Designing a minibinder against CutA

The target is the cation tolerance protein CutA from Gemmatimonadota. Its binding site centres on a loop that offers exposed backbone and the rings of a proline and a tyrosine. Strands carrying aromatic residues and parts of two helices complete the surface, with acidic side chains scattered across it.

Target sequence: MPQQAEASTLLVLTTLPDGETARTMLRMLLERHLVACGTVLEGVTSVYRWEGTIEEAREVQVLLKTSSGRWEALRDAVEELHPYDVPELLALPVTTGLPAYLAWVGRETQLEGKSG

Starting binder, 66 residues: QSESEEERLYRRMKRILRRLLSSGKPGYGKLTRRSLYRYLRRILKNADVSEEEFRRIFAAAWREVR

Predicted starting complex, target first:
Amino acid sequence: MPQQAEASTLLVLTTLPDGETARTMLRMLLERHLVACGTVLEGVTSVYRWEGTIEEAREVQVLLKTSSGRWEALRDAVEELHPYDVPELLALPVTTGLPAYLAWVGRETQLEGKSG
Amino acid sequence: QSESEEERLYRRMKRILRRLLSSGKPGYGKLTRRSLYRYLRRILKNADVSEEEFRRIFAAAWREVR
């Protein structure tokens, strides 16, 4: 039987321009139960090619933990809440982890239907 | 005490725009006028002003900060 990742955990990567922007987005995502948590790595330098030139930018790397069943809703929310025109947004499947932690991620990203 | 909702929104927009436009703009996902307008509409949706007023206030804030 194929193991469908319906309750599997995703590690989602996105970069933001600063910590305040990252925490603002994280709060909104948490309130909607779209992520269980996020970590903010400050002091990141992104280096990339743009229109023939190698550029550098100071950014914040955000690592989000969510369940695969929430991916499409998370993607749509990040597109809405992210200040960049085309943000980095990458989802990596988590193949294994501490069982209690993975279960906690699943519980925190369940769609309960209650907002208050 | 006489500060209007519009004046408060204007100051909030300027503060956010100054912060975001001061550094760290990646070239391929750059902070554009359109993307920042969309972002501020979502982050500041508790502001009780019309869409037309929001656009006008944003245009003023953008011009001052840019």
């Amino acid at each position: 039987m194929p193991q469908q990742a319906e309750a599997s955990t995703l590690l989602v990567l996105t970069t933001l321009p600063d910590g305040e922007t990252a925490r603002t987005m994280l709060r909104m995502l948490l309130e909607r139960h779209l992520v269980a948590c996020g970590t903010v790595l400050e002091g990141v330098t992104s280096v990339y090619r743009w229109e023939g030139t190698i550029e550098e930018a100071r950014e914040v790397q955000v690592l989000l933990k969510t369940s695969s069943g929430r991916w499409e809703a998370l993607r749509d929310a990040v597109e809405e809440l992210h200040p960049y025109d085309v943000p980095e947004l990458l989802a990596l499947p988590v193949t294994t982890g501490l069982p209690a932690y993975l279960a906690w991620v699943g519980r925190e990203t369940q769609l309960e239907g209650k907002s208050g | 005490q006489s500060e209007s909702e519009e004046e408060r929104l204007y100051r909030r927009m300027k503060r956010i725009l100054r912060r975001l436009l001061s550094s760290g703009k990646p070239g391929y996902g750059k902070l554009t006028r359109r993307s920042l307008y969309r972002y501020l509409r979502r982050i500041l949706k508790n502001a009780d002003v019309s869409e037309e007023e929001f656009r006008r206030i944003f245009a003023a804030a953008w011009r001052e900060v840019r």

All structures and binding effects here are predictions from scoring modelled interfaces, and none is measured.

In the starting model, the binder's first helix places R19 against target D18 and E20, and L20 on target P17. The following loop runs past target Y48 and W50. The second helix lies along target E80 to D85, with binder S35 and R38 hydrogen bonding to the backbone there. Each variant is made from the best design so far, and substitutions always refer to the binder.

1. P26L+S35Y+R38S scores far below the starting design. Binder P26 originally rests on target A57 and Y84, while S35 and R38 hold the backbone of target H82 to Y84. The variant cannot be placed reliably, but tyrosine may be too bulky at 35 and serine too short at 38.

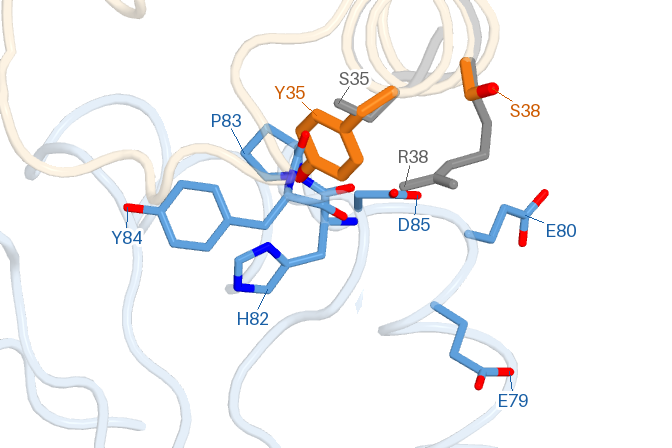
R38S and S35Y laid onto the earlier design's pose near target H82 to D85, with old side chains gray, new ones orange and target residues blue. Throughout, dashed lines are the polar contacts of just the one model drawn; only those that persist from model to model count as bonds in the text.

2. With L20A+G24T+L31I, predicted affinity falls. Alanine shortens the side chain covering target P17, and isoleucine reshapes the loop residue lying on target P83 and Y84. Binder G24 only grazes target R58. Poorer packing is plausible, though no dependable pose confirms it.

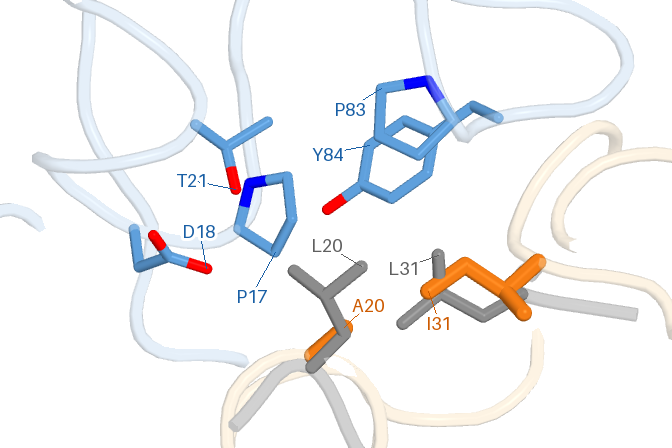
L31I and L20A with target P17, P83 and Y84.

3. R15M+G27A+R38G is less likely to bind, by the model. Binder R15 has no lasting contact, but the G27 backbone hydrogen bonds to target Y48, and R38 reaches target H82 and Y84. The new arrangement is uncertain. Glycine at 38 removes the hydrogen-bonding side chain and may also loosen the second helix.

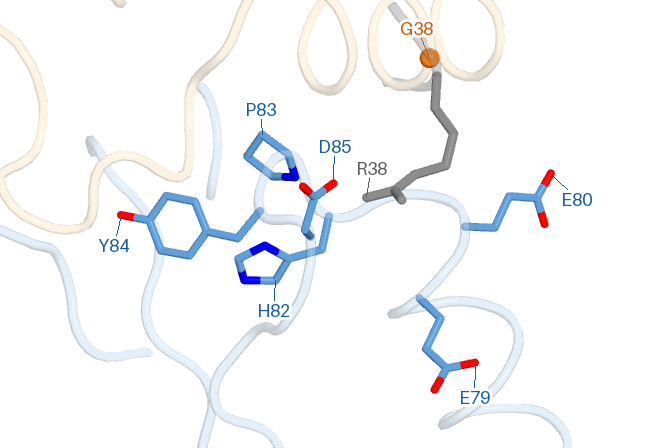
R38G beside target E79, E80 and H82 to D85.

4. L20P+P26E+Y39D is expected to reduce affinity greatly. The original residues pack against target P17, A57 and Y84, and L81 and P83, respectively, and the variant finds no convincing fit. Proline probably distorts the first helix, while the new carboxylates bring negative charge to an already acidic site.

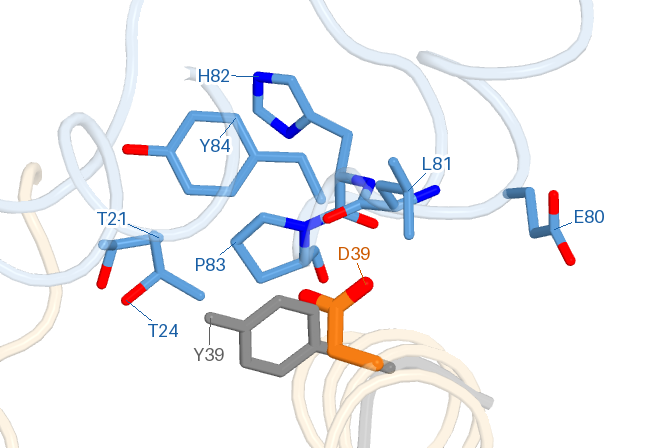
Y39D laid onto the earlier design's pose, among target T21, L81, H82 and P83.

5. Predicted affinity falls steeply for L20K+Y28F+S35K. Phenylalanine keeps the ring that meets target W50, so the lysines are the likelier cause: one replaces the leucine on target P17, the other a small serine against the backbone of target P83. Without a trustworthy pose, this remains an inference.

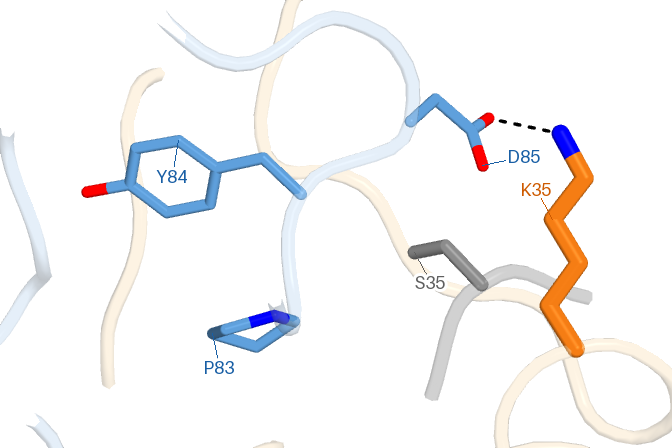
S35K next to target P83, Y84 and D85.

6. L20V+G27L+S35N scores far below the starting design. Valine has less reach toward target P17, leucine may restrict the loop where glycine bonds to target Y48, and asparagine changes the geometry offered to target P83. The model settles on no clear placement that could separate these possibilities.

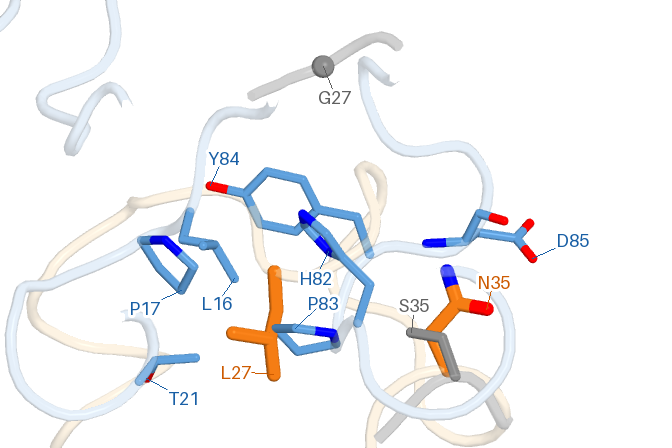
S35N and G27L laid onto the earlier design's pose, with target P17, T21 and H82 to D85.

7. The model finds L20V+K25G+R38M much less likely to bind. Binder K25 makes no steady contact at this stage, whereas L20 covers target P17 and R38 bonds to the target backbone. The new contacts are unresolved, but methionine, although long, cannot donate arginine's side-chain hydrogen bonds.

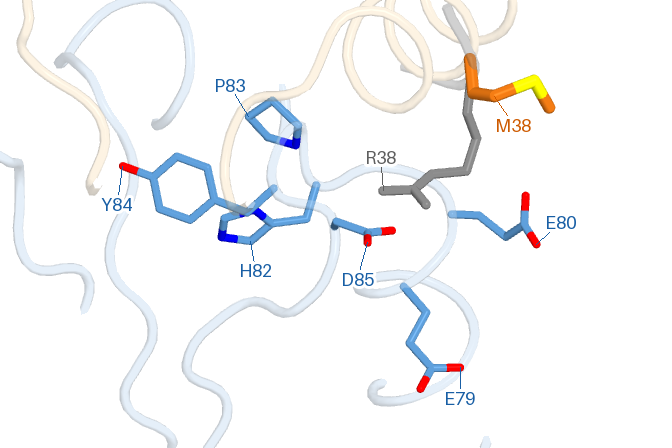
R38M near target H82, P83 and Y84.

8. K25L+G27K+R38Y is expected to reduce affinity. It replaces both the loop glycine at target Y48 and the arginine at target H82 and Y84, and no reliable pose emerges. A rigid tyrosine is probably a poor substitute for a flexible guanidinium-bearing chain, though the loop changes may contribute.

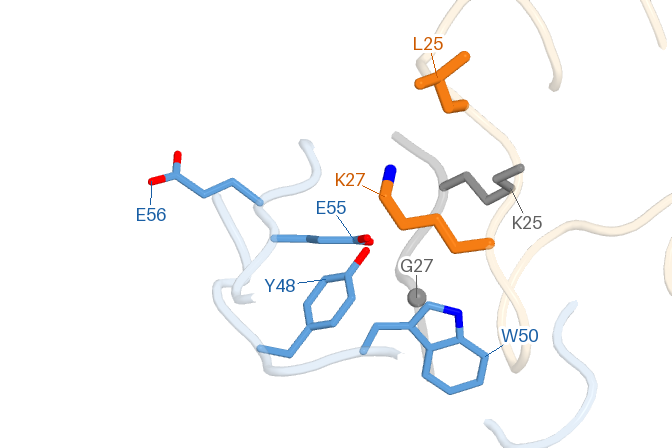
G27K and K25L with target Y48, W50, E55 and E56.

9. Y28S+G29N+S35T scores about level with the starting design, which is retained. Binder residue 28 gives up target W50 and hydrogen bonds to target Y48, while N29 takes over the W50 packing. T35 keeps serine's bond to target P83, suggesting that a small hydroxyl suits this position. Binder R34 gains a salt bridge to target D85, but P26 loses target Y84 and R38 its bond to target H82, so the changes may cancel.

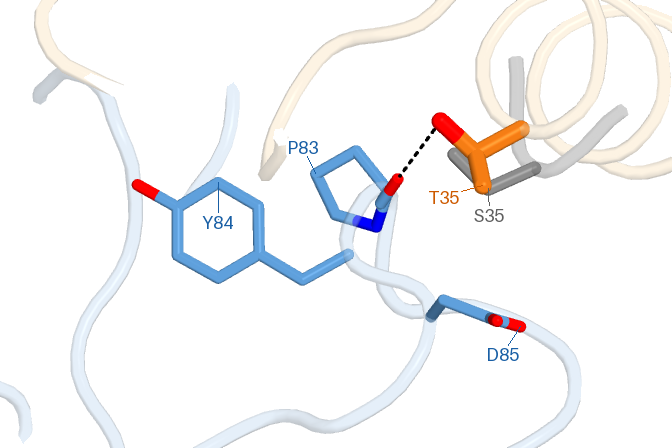
S35T beside target P83, Y84 and D85.

10. For G29R+Y39A+R42Y, predicted affinity falls sharply. Alanine removes the ring lying on target L81 and P83, tyrosine cannot reproduce the salt bridge from R42 to target E80, and arginine adds bulk where G29 skims target D85 and V86. The placement is uncertain, and any of these could contribute.

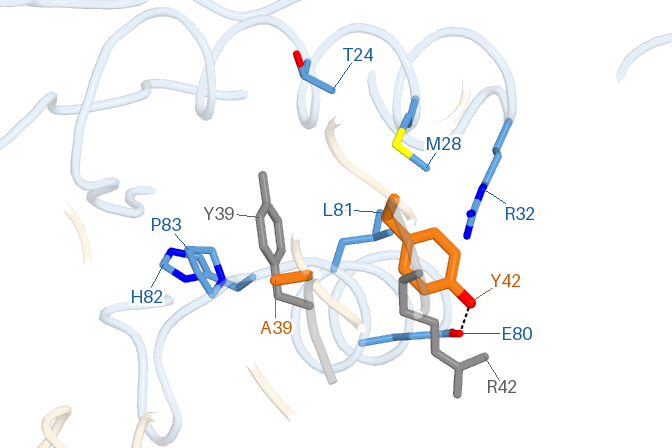
R42Y and Y39A with target M28, E80, L81 and P83.

11. Y28P+L31M+A59D scores above the starting design and becomes the best design so far. Like the tyrosine, P28 packs against target W50, and it adds a backbone-to-backbone hydrogen bond with target V86. M31 keeps leucine's contacts with target P83 and Y84, and D59, in the third helix, stays off the interface. Binder K25 now lies against target Y48, A57 and E59, while P26 leaves target Y84. Proline may hold the loop in a better-matched shape, but its effect is not isolated.

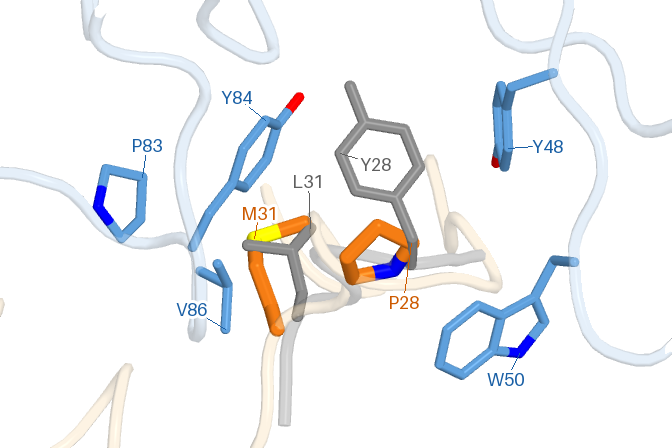
Y28P and L31M with target Y48, W50, P83, Y84 and V86.

12. Predicted affinity rises with Q1N+S23K+K30R, and all three are carried forward. S23, in the first helix, only brushes target P17, whereas K23 packs against both P17 and D18. R30 keeps lysine's backbone bond with target D85 and adds a salt bridge to it. Binder P28 gains packing on target V86, though K25 loses its packing on target Y48, and S35 its packing on target D85. Residue 1 makes no steady contact, so long basic side chains meeting acidic patches are the likelier explanation.

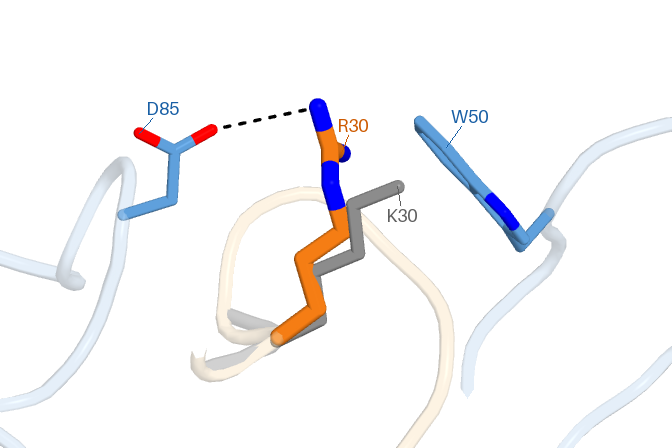
K30R with target W50 and D85.

13. S4A+R63E+E64A leaves predicted affinity essentially unchanged and is not kept. These positions, near the binder's two ends, do not engage the target before or after. Packing of binder R38 on target E80 and of R42 on target L81 lapses, apparently at little cost.

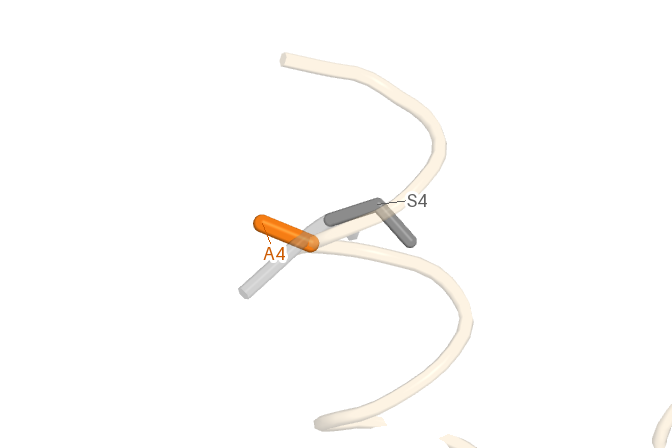
S4A, with no target residue close enough to be drawn.

14. R19H+K25R+Y39M scores far below the best design so far. R19 forms salt bridges with target D18 and E20 and a hydrogen bond to T21, while histidine reaches only D18. R25 keeps the salt bridge to target E59 but shifts its packing to target Y48. M39 retains target L81 and P83 and gains a backbone bond with E80, yet loses T21 and H82. Binder R38 also loses its bonds to target H82 and Y84, suggesting that the disturbance spreads beyond the substituted positions.

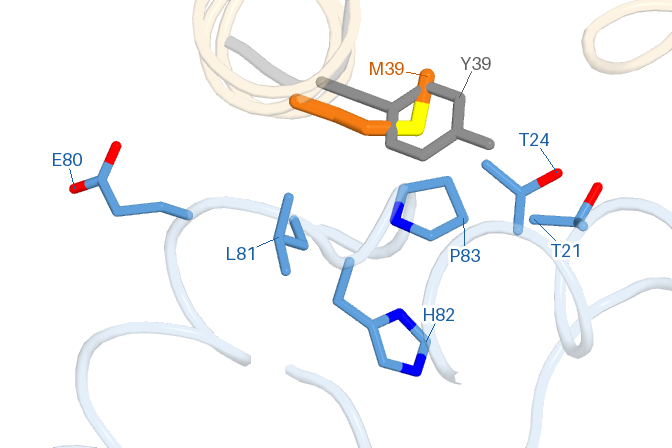
Y39M among target T21, E80, L81, H82 and P83.

15. R19T+K25L+R30K is much less likely to bind, by the model. T19 only grazes target D18, and L25 only target Y48. K30 keeps the backbone bond to target D85, but the salt bridges from all three positions are gone. Binder P28 also lets go of target V86. Weaker charge pairing probably accounts for much of the drop.

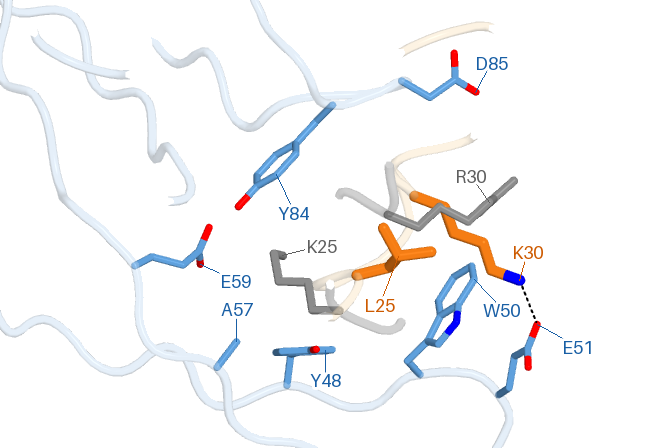
R30K and K25L with target Y48, A57, E59 and D85.

16. A large fall in predicted affinity follows P28W+Y39M+I43L. Tryptophan still meets target W50 but loses proline's packing and backbone bond with target V86. M39 no longer reaches target T21, and L43 scarcely contacts target T24 and M28, where isoleucine packs. The salt bridge from binder R30 to target D85 goes too. All three replacements are hydrophobic, which suggests that shape matters here as well.

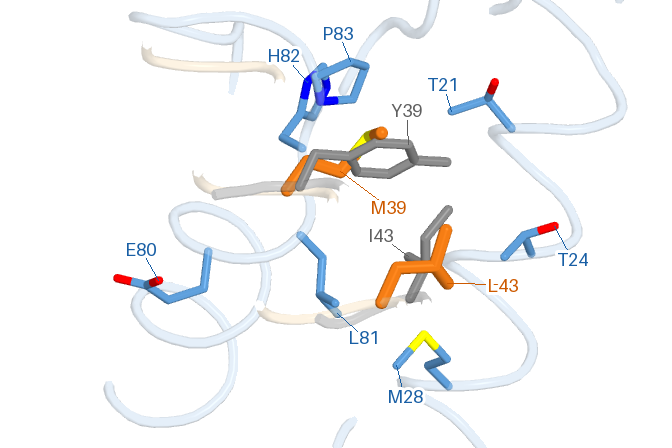
Y39M and I43L with target T21, T24, M28, L81 and P83.

17. P26L+R30F+L36A is expected to reduce affinity substantially. Beforehand, P26 rests on target E55 and bonds through its backbone to target Y48, R30 pairs with target D85, and L36 covers target P83. The variant has no reliable pose, but it plausibly sacrifices loop rigidity, charge pairing and helix packing together.

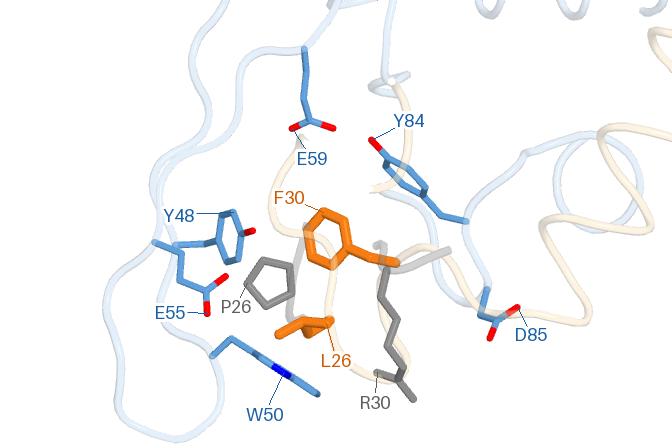
R30F and P26L with target Y48, W50, E55 and D85.

18. G24S+R42G+K45A is expected to enhance affinity and becomes the best design so far. Position 24 has no steady contact either way. G42 gives up arginine's salt bridge to target E80 and most of its contact with E80 and L81, which does not explain a gain. K45, however, sits close to target R32, and alanine removes that like-charge pairing. Relief of repulsion is a reasonable guess, though no variant tests it alone.

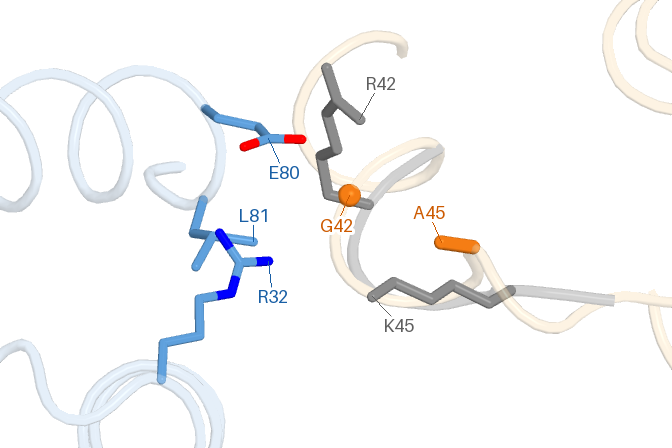
R42G and K45A near target R32, E80 and L81.

19. Y39F+I43V+N46K scores about the same as the best design so far and is not adopted. F39 matches tyrosine's packing on target T21, L81, H82 and P83, implying that the ring matters more than its hydroxyl. V43, beta-branched like isoleucine, stays on target T24 and M28. Position 46 remains off the interface.

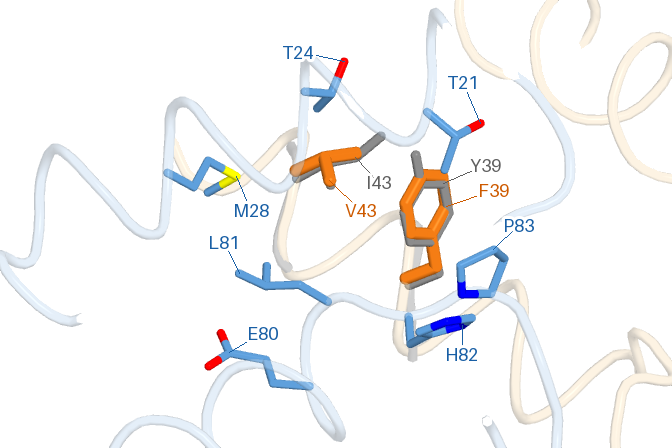
Y39F and I43V with target T21, T24, M28 and L81 to P83.

The best design overall is variant 18, which scores far above the start and carries Q1N+S23K+G24S+Y28P+K30R+L31M+R42G+K45A+A59D.

Final sequence: NSESEEERLYRRMKRILRRLLSKSKPGPGRMTRRSLYRYLRGILANADVSEEEFRRIFDAAWREVR

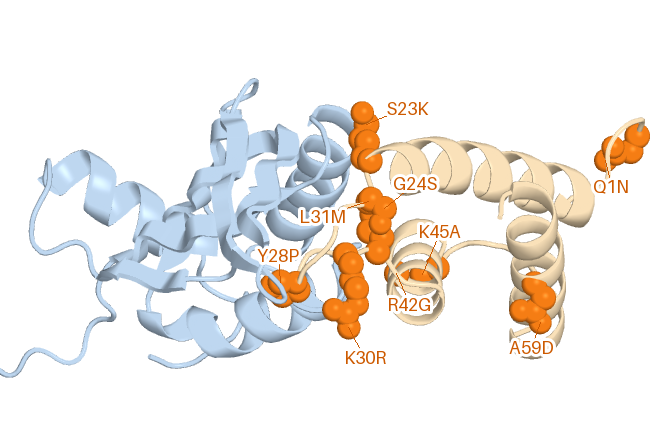
The final complex, with the target pale blue, the binder pale orange and side chains that differ from the start as orange spheres.

The predictions favor a binder that meets CutA's acidic residues with long basic side chains: R19 and K23 at the patch around target D18, K25 at target E59, and R30 and R34 at target D85. In the binder's loop, they favor prolines at 26 and 28, whose backbones bond to target Y48 and V86. Around target P83 they favor nonpolar residues at binder 31 and 36, a small hydroxyl at 35, arginine at 38 to reach the target backbone, and an aromatic ring at 39. Leucine at 20 on target P17 and a beta-branched residue at 43 on target T24 and M28 complete the interface.

Because the substitutions come in groups, each of these preferences is an inference. The lower-scoring variants argue against bulk at binder 35, replacing G27 or R38, losing the ring at 39, and stripping away the salt bridges at 19, 25 and 30. Positive charge appears to help only in the right places: the model does well without R42, and seems to prefer a neutral residue at 45, next to target R32.